# Side-chain replacements in a nanobody against Gloeobacter Gsr4240

The target was the Gsr4240 protein from Gloeobacter.

Target sequence: MAGVAIFWAPTALEDLAALRANYPASYPEVKSKALSRLEAVLGNLAVFPDMGRPGSIEGTREFAISGTPFVLVYRREPQRLVVLAVRDGRMDPQAQ

Starting nanobody, numbered sequentially along the chain like the target: EVQLVESGGGLVQTGDSLRLSCAASGSISSFEQMAWFRQAPGKQRELVARVTRSGSTKYADFAKVRFTISRDTAKQTVYLQMSSLRPEDTAVYYCAVLYKENVYWGQGTQVTVSS

Predicted complex (target, then binder):
Amino acid sequence: MAGVAIFWAPTALEDLAALRANYPASYPEVKSKALSRLEAVLGNLAVFPDMGRPGSIEGTREFAISGTPFVLVYRREPQRLVVLAVRDGRMDPQAQ
Amino acid sequence: EVQLVESGGGLVQTGDSLRLSCAASGSISSFEQMAWFRQAPGKQRELVARVTRSGSTKYADFAKVRFTISRDTAKQTVYLQMSSLRPEDTAVYYCAVLYKENVYWGQGTQVTVSS
Repeated sequence: MAGVAIFWAPTALEDLAALRANYPASYPEVKSKALSRLEAVLGNLAVFPDMGRPGSIEGTREFAISGTPFVLVYRREPQRLVVLAVRDGRMDPQAQ
Repeated sequence: EVQLVESGGGLVQTGDSLRLSCAASGSISSFEQMAWFRQAPGKQRELVARVTRSGSTKYADFAKVRFTISRDTAKQTVYLQMSSLRPEDTAVYYCAVLYKENVYWGQGTQVTVSS
């Protein structure tokens, strides 16, 4: 993988698990597309970590994942990118 | 949909200069960021330099003095000017661009610096 390594904070892993669980089996196409978008965005962020906007919390950055309601919250470090949260952007004022 | 072709690599001697070119199929003024990365044998691909649409640059520490990233919007080309080359600069050099949330890569050009 090109770019910096990606690490997941425990809270972000919980968000990912909830994302996976909230798509019923009857909607597998929507779930697969959202997960594919997330993976693609993370790969791109590893290459260009500054593509997200400054987050509401100092030292964080945020990236709204096009085609989904989700906002990725992360922190950039010299040798890695730490995912802090995957939020529902409909409840995130900055995504409005 | 974005195509990138690197050129300008080759075998050179320690102390030589070399200019790498990355020709793009689209308008480079529409790219959010453009960058050069390199990968030496057995090592991970690492940033060399990047430039934003507005012209802001960032360089890896090893590149700050000796390398310059630039753009030519008329030719739709991104350059890496390398000077005072050393054997440790031997690597495959890759162009990368950020366009509409996607990263596009060239296929790379080999630079080999002999002592």

All structures and effects on binding described here were predicted by computer rather than measured.

## CDR3 and its neighbors

The first mutant carried Ala35Leu, Val97Ile and Val103Ile, and these replacements severely undermined the predicted interaction. In the starting design, which served as the baseline, Ala35 rested against target Phe48, Val97 grazed it, and Val103 lay across target Asn44, Val47 and Phe48. All three side chains grew, so crowding around that ring may explain why no reliable complex emerged.

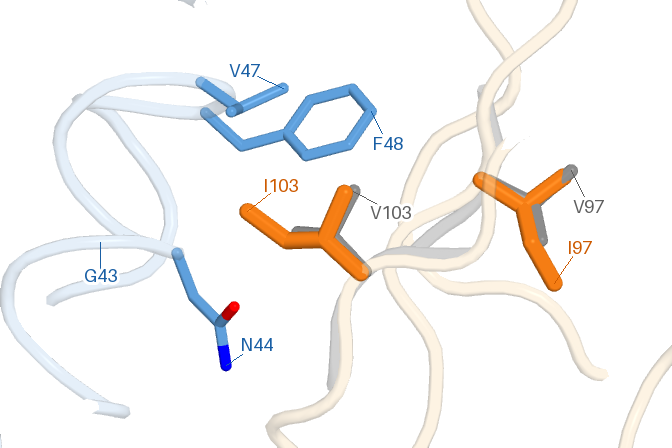
Val103Ile and Val97Ile, overlaid on the earlier pose near target Asn44, Val47 and Phe48, with old side chains gray, new ones orange and target residues blue. Each close-up shows one of several predicted models, with close polar atoms joined by dashes; some don't hold up in repeat predictions, and the text doesn't count them.

The effect of Lys58Trp and Leu98Ile on predicted binding was strongly negative. Lys58 in CDR2 had no lasting contact, whereas Leu98 in CDR3 nestled against target Phe48 and Met51. Isoleucine branches closer to the backbone than leucine and may have fitted poorly, but the mutant's placement was too uncertain to tell.

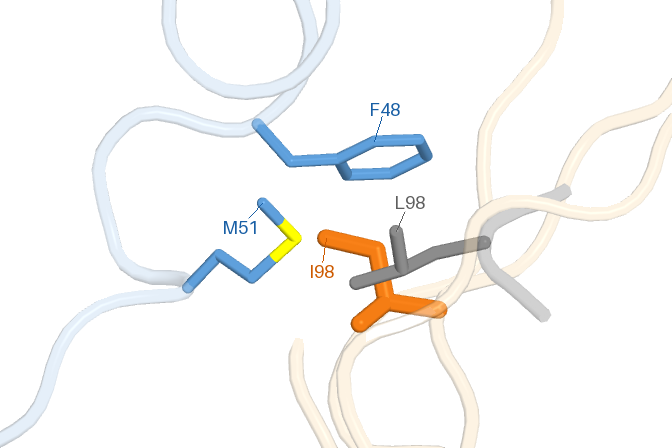
Leu98Ile beside target Phe48 and Met51.

Arg50Leu, Val97Ala, Glu101Leu and Val103Phe were together predicted to be highly unfavorable, leaving no dependable pose. Glu101 had leaned on target Phe63, while Arg50 had no regular partner. The mutant removed both charges and put a bulky ring where Val103 had fitted, so several causes were possible.

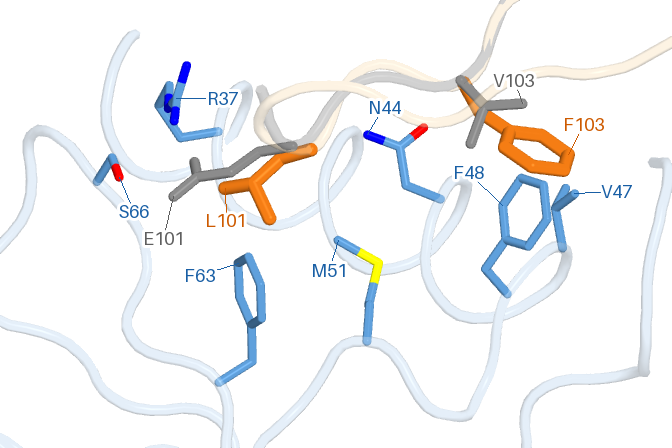
Glu101Leu and Val103Phe, overlaid on the earlier pose near target Asn44, Val47, Phe48 and Phe63.

With Val97Pro and Leu98Phe, modelled binding was far weaker than in the baseline, and the nanobody could not be placed with confidence. Proline removes a backbone hydrogen-bond donor and might have distorted the base of CDR3. Phenylalanine may also have been too large for Leu98's place against target Phe48 and Met51.

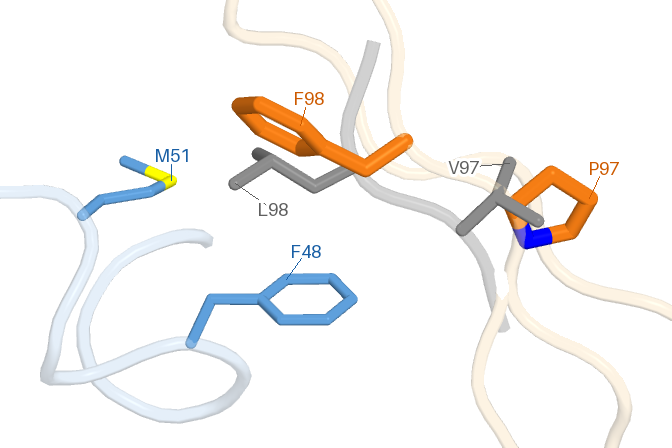
Leu98Phe and Val97Pro beside target Phe48 and Met51.

Lys58Leu, Leu98Met and Glu101Tyr badly disrupted the predicted interaction. Methionine is a flexible substitute for leucine, and tyrosine could in principle stack on target Phe63, which Glu101 had touched. No credible complex formed to support either idea.

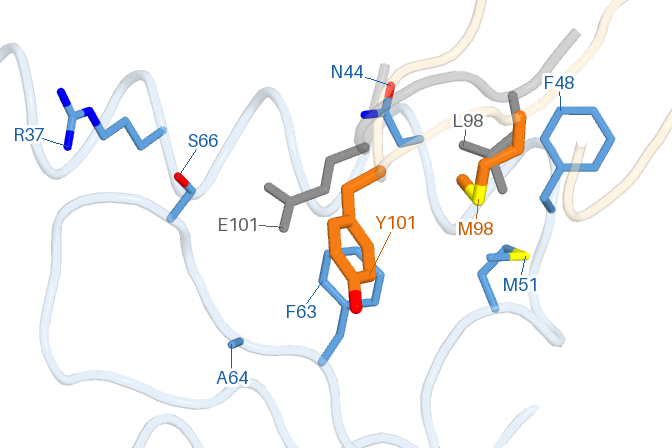
Glu101Tyr and Leu98Met near target Phe48, Met51 and Phe63.

Glu101Leu with Asn102Leu had a sharply negative effect on computed binding. Both CDR3 residues had been polar, with Glu101 against target Phe63 and Asn102 just reaching target Asn44. The pose became uncertain, suggesting that extra hydrophobic surface was not enough for this part of the loop.

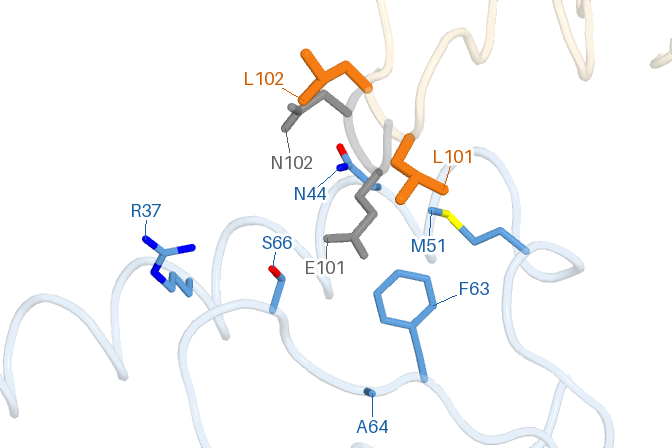
Glu101Leu and Asn102Leu near target Asn44, Phe63 and Ser66.

The prediction for Val97Trp and Val103Thr was very unfavorable, again without a trustworthy pose. Tryptophan added a large ring system where valine had only brushed target Phe48. Threonine kept the shape of Val103 but brought a hydroxyl toward the nonpolar target residues Val47 and Phe48, another possible cost.

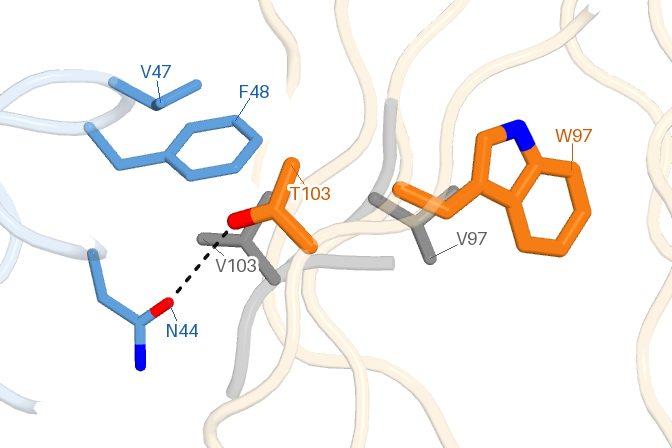
Val103Thr and Val97Trp beside target Asn44, Val47 and Phe48.

In the Leu98Ile and Asn102Tyr mutant, predicted binding fell far below the baseline. The replacements altered the side chain against target Phe48 and Met51 and enlarged the one near target Asn44. No clear pose remained, and although this was the second such result with Ile98, neither mutant tested it alone.

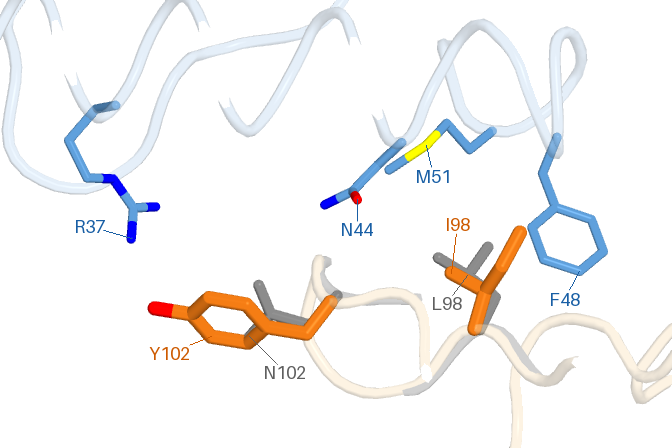
Leu98Ile and Asn102Tyr, overlaid on the earlier pose near target Asn44, Phe48 and Met51.

Gln33Asn, Leu98Gly and Glu101Gln reinforced the predicted interaction, and all three were carried into a new baseline. The shorter Asn33 in CDR1 still met target Phe48, and Gln101 kept its contact with target Phe63 while shedding a negative charge. Gly98 gave up target Met51 and only skimmed Phe48, yet the nanobody's Arg50 now reached target Pro49. Removing bulk may have let the surfaces settle together differently, though no single replacement could be credited.

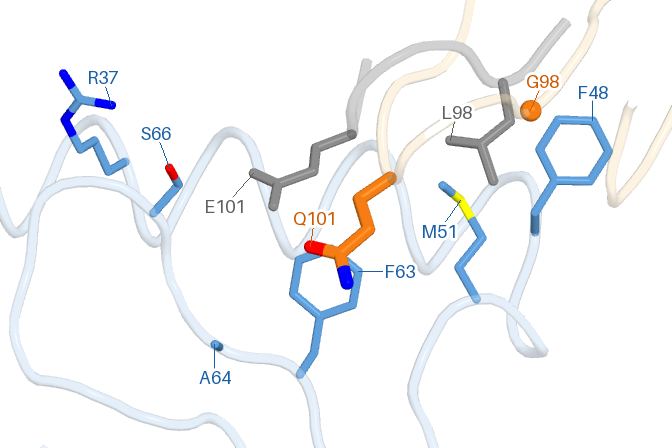
Glu101Gln and Leu98Gly near target Phe48, Met51 and Phe63.

The effect of Arg50Tyr and Gln101Arg on modelled binding was heavily negative, with no convincing complex. Arg50 had lain along target Phe48 and Pro49, and Gln101 against target Phe63. A rigid ring might not follow arginine's path, while a longer, charged residue might not fit glutamine's place.

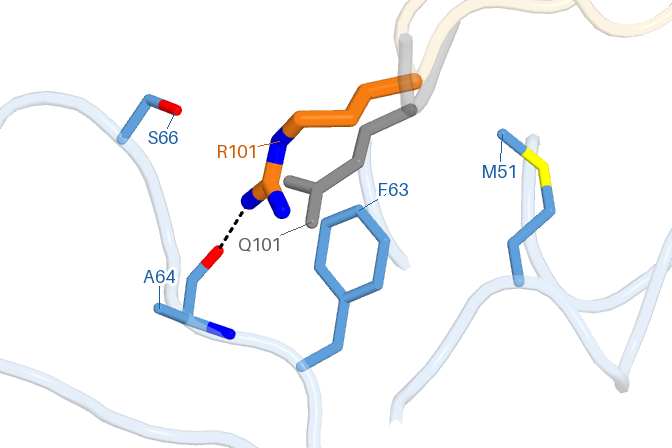
Gln101Arg near target Met51, Phe63, Ala64 and Ser66.

Asn33Gln, Gly98Leu and Lys100Gly were predicted to be unfavorable. Gln33 still touched target Phe48, Leu98 recovered its contacts with Phe48 and Met51, and position 100 had no stable partner either way. However, the nanobody's Ala96 left target Phe48, and its Arg50 left target Pro49 and approached the like-charged target Arg76. Restoring local packing apparently came at a price elsewhere.

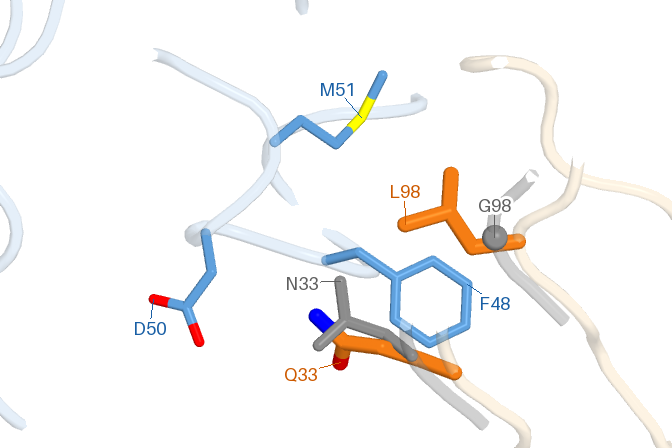
Asn33Gln and Gly98Leu beside target Phe48, Asp50 and Met51.

## CDR1, CDR2 and the framework face

With Ala35Gly and Thr52Ser, computed binding was stronger than in the baseline, and both replacements were kept. Each removed a methyl group. Gly35 made only light contact with target Phe48, but Ser52 in CDR2 settled against target Asp50, which threonine had scarcely reached. The nanobody's Asn33 also met target Met51, its Arg45 met target Ala2, and its Gln44 hydrogen-bonded to the backbone of target Met1. These scattered gains suggested a closer overall fit.

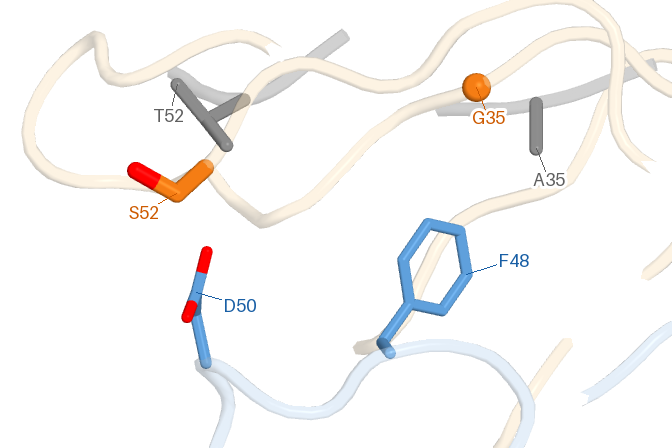
Thr52Ser and Ala35Gly beside target Phe48 and Asp50.

Ser30Gly, Glu32Gly, Met34Tyr and Ser56Lys strengthened the predicted interaction and together formed the next baseline. The contacts did not explain why. Positions 30 and 32 still had no consistent partner, and Tyr34 grazed target Phe48 as methionine had. Lys56 even sat near the positive target Arg76, and the nanobody's Val103 lost target Val47. A change in the shape of CDR1 was one possibility.

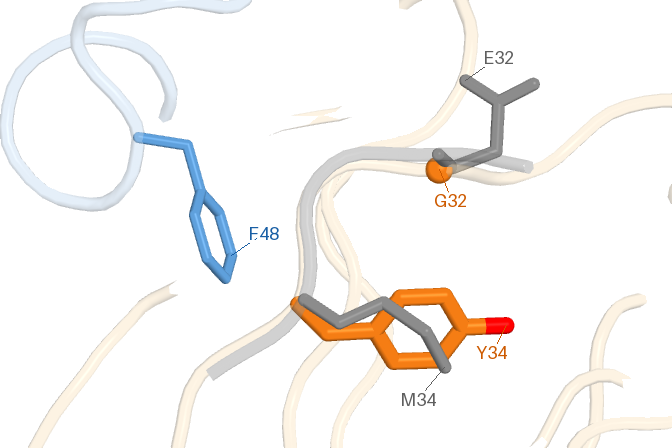
Met34Tyr and Glu32Gly, shown with target Phe48.

Asn33Met, Tyr34Ile, Lys58Phe and Ala96Val had a large negative effect on predicted binding. Met33 spread over target Phe48, Asp50 and Met51, and Val96 added target Val47 to its Phe48 contact. Ile34 still skimmed Phe48, while Phe58 lost lysine's faint touch on target Pro78. Elsewhere, the nanobody's Phe37 left target Phe48, Ser52 left target Asp50, and Gln101 lost a backbone hydrogen bond to target Asn44. Its Arg53 gained a hydrogen bond to the backbone of target Met51 but neared target Arg61. The larger side chains at 33 and 96 may have shifted the whole face.

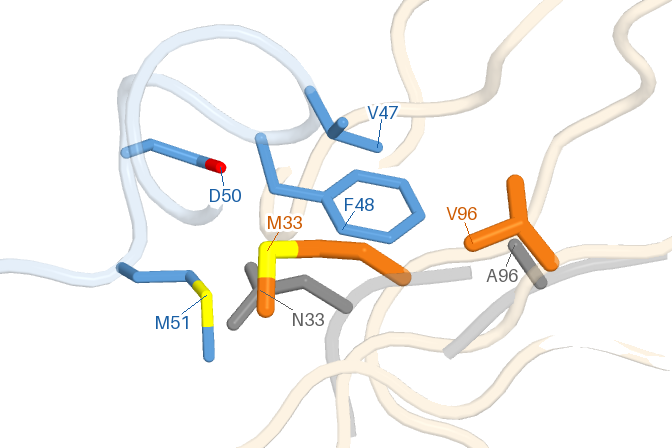
Asn33Met and Ala96Val beside target Val47, Phe48, Asp50 and Met51.

The modelled result for Tyr34Thr, Gly35Ala, Lys100Gln and Asn102Asp was highly unfavorable. Thr34, Gln100 and Asp102 made only glancing contacts, including one between Asp102 and target Arg37. Ala35 pressed on target Phe48, but the framework's Phe37 lost that ring and its Arg45 lost target Ala2. The nanobody's Arg50 again approached target Arg76. The restored methyl group at 35 may have held Phe48 away from the framework.

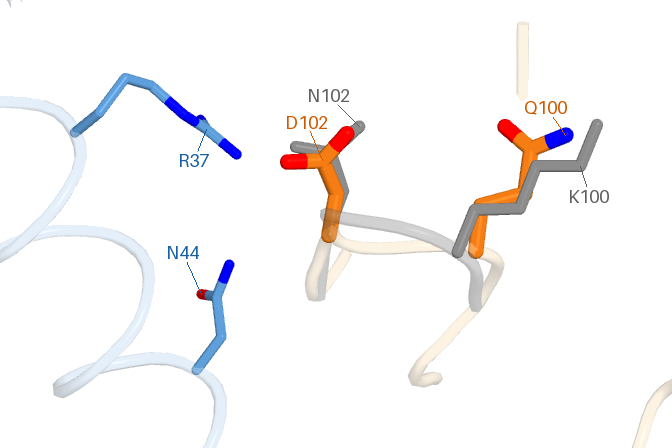
Asn102Asp and Lys100Gln, shown with target Arg37 and Asn44.

In the Gly35Ser, Ser52Arg and Ala96Leu mutant, binding was expected to be much weaker than in the baseline. Positions 35 and 96 both bordered target Phe48, and Ser52 had touched target Asp50. Arginine might have paired with that aspartate, but no secure pose was found, perhaps because all three side chains grew in close quarters.

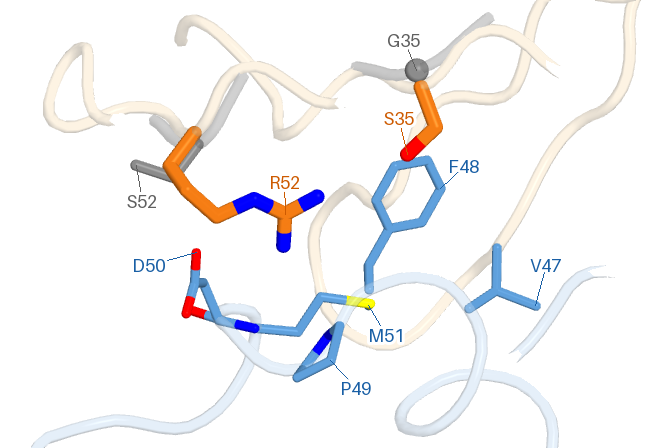
Ser52Arg and Gly35Ser, overlaid on the earlier pose near target Phe48, Pro49 and Asp50.

Tyr34Phe and Gly35Ile greatly undermined the predicted interaction and left the pose unresolved. Both positions had lightly touched target Phe48. Phe34 only removed a hydroxyl, whereas Ile35 put a branched side chain where there had been none, making it the likelier, though unproven, cause.

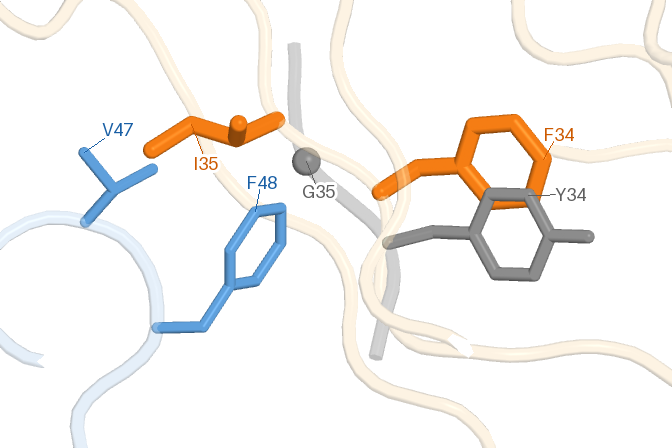
Gly35Ile and Tyr34Phe beside target Val47 and Phe48.

The effect of Gly32Glu, Asn33Gln and Gly35Ala, all returns to starting residues, was strongly negative for computed binding. Glu32 found no steady partner, while Gln33 and Ala35 both lay against target Phe48. The nanobody's Phe37 lost that ring, Ser52 lost target Asp50, and Gln101 lost its packing on target Ser66. Its Arg50 gained a hydrogen bond to the backbone of target Val47 but drew near target Arg76. As in the earlier Gly35Ala mutant, a gain at 35 coincided with a loss at 37.

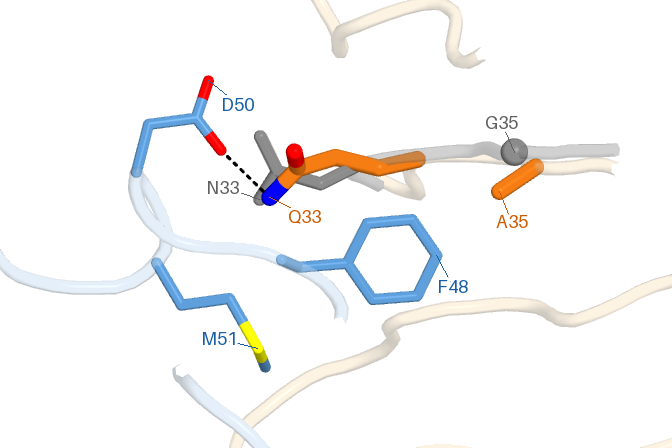
Asn33Gln and Gly35Ala beside target Phe48, Asp50 and Met51.

## The whole interface

The best design combined Ser30Gly, Glu32Gly, Gln33Asn, Met34Tyr, Ala35Gly, Thr52Ser, Ser56Lys, Leu98Gly and Glu101Gln. It had a confidently modelled interface and was predicted to bind far better than the starting nanobody.

Final sequence: EVQLVESGGGLVQTGDSLRLSCAASGSISGFGNYGWFRQAPGKQRELVARVSRSGKTKYADFAKVRFTISRDTAKQTVYLQMSSLRPEDTAVYYCAVGYKQNVYWGQGTQVTVSS

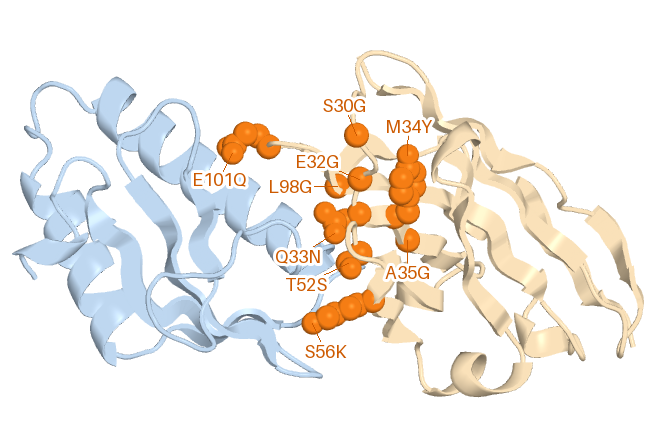
The final complex, with the target pale blue, the nanobody pale orange and side chains that differ from the start as orange spheres.

The predictions favored a binder that made room for target Phe48. The nanobody's Asn33, Phe37, Arg50, Ala96 and Val103 surrounded that ring, with glycine at 35 and 98. Framework residues Phe37 and Trp105 supplied aromatic surface for target Ala2 and Val47, and Arg45 also covered Ala2.

Nearby, the predictions favored polar side chains: the long Arg50 along target Pro49, the small Ser52 against target Asp50, and the neutral Gln101 on target Phe63. In the final model, Gln101 also hydrogen-bonded to target Ser66 and the backbones of target Ala64 and Ser66, and through its own backbone to target Asn44.

Since replacements always came in groups, these preferences remained inferences. The computed results argued against added bulk at 33, 35, 96 and 98, and against leucine, tyrosine or arginine at 101. Arg50 approaching target Arg76 was a recurring warning sign, although Lys56 was tolerated near the same charge. Above all, the predictions discouraged extra hydrophobic contact that cost the framework its hold on target Phe48.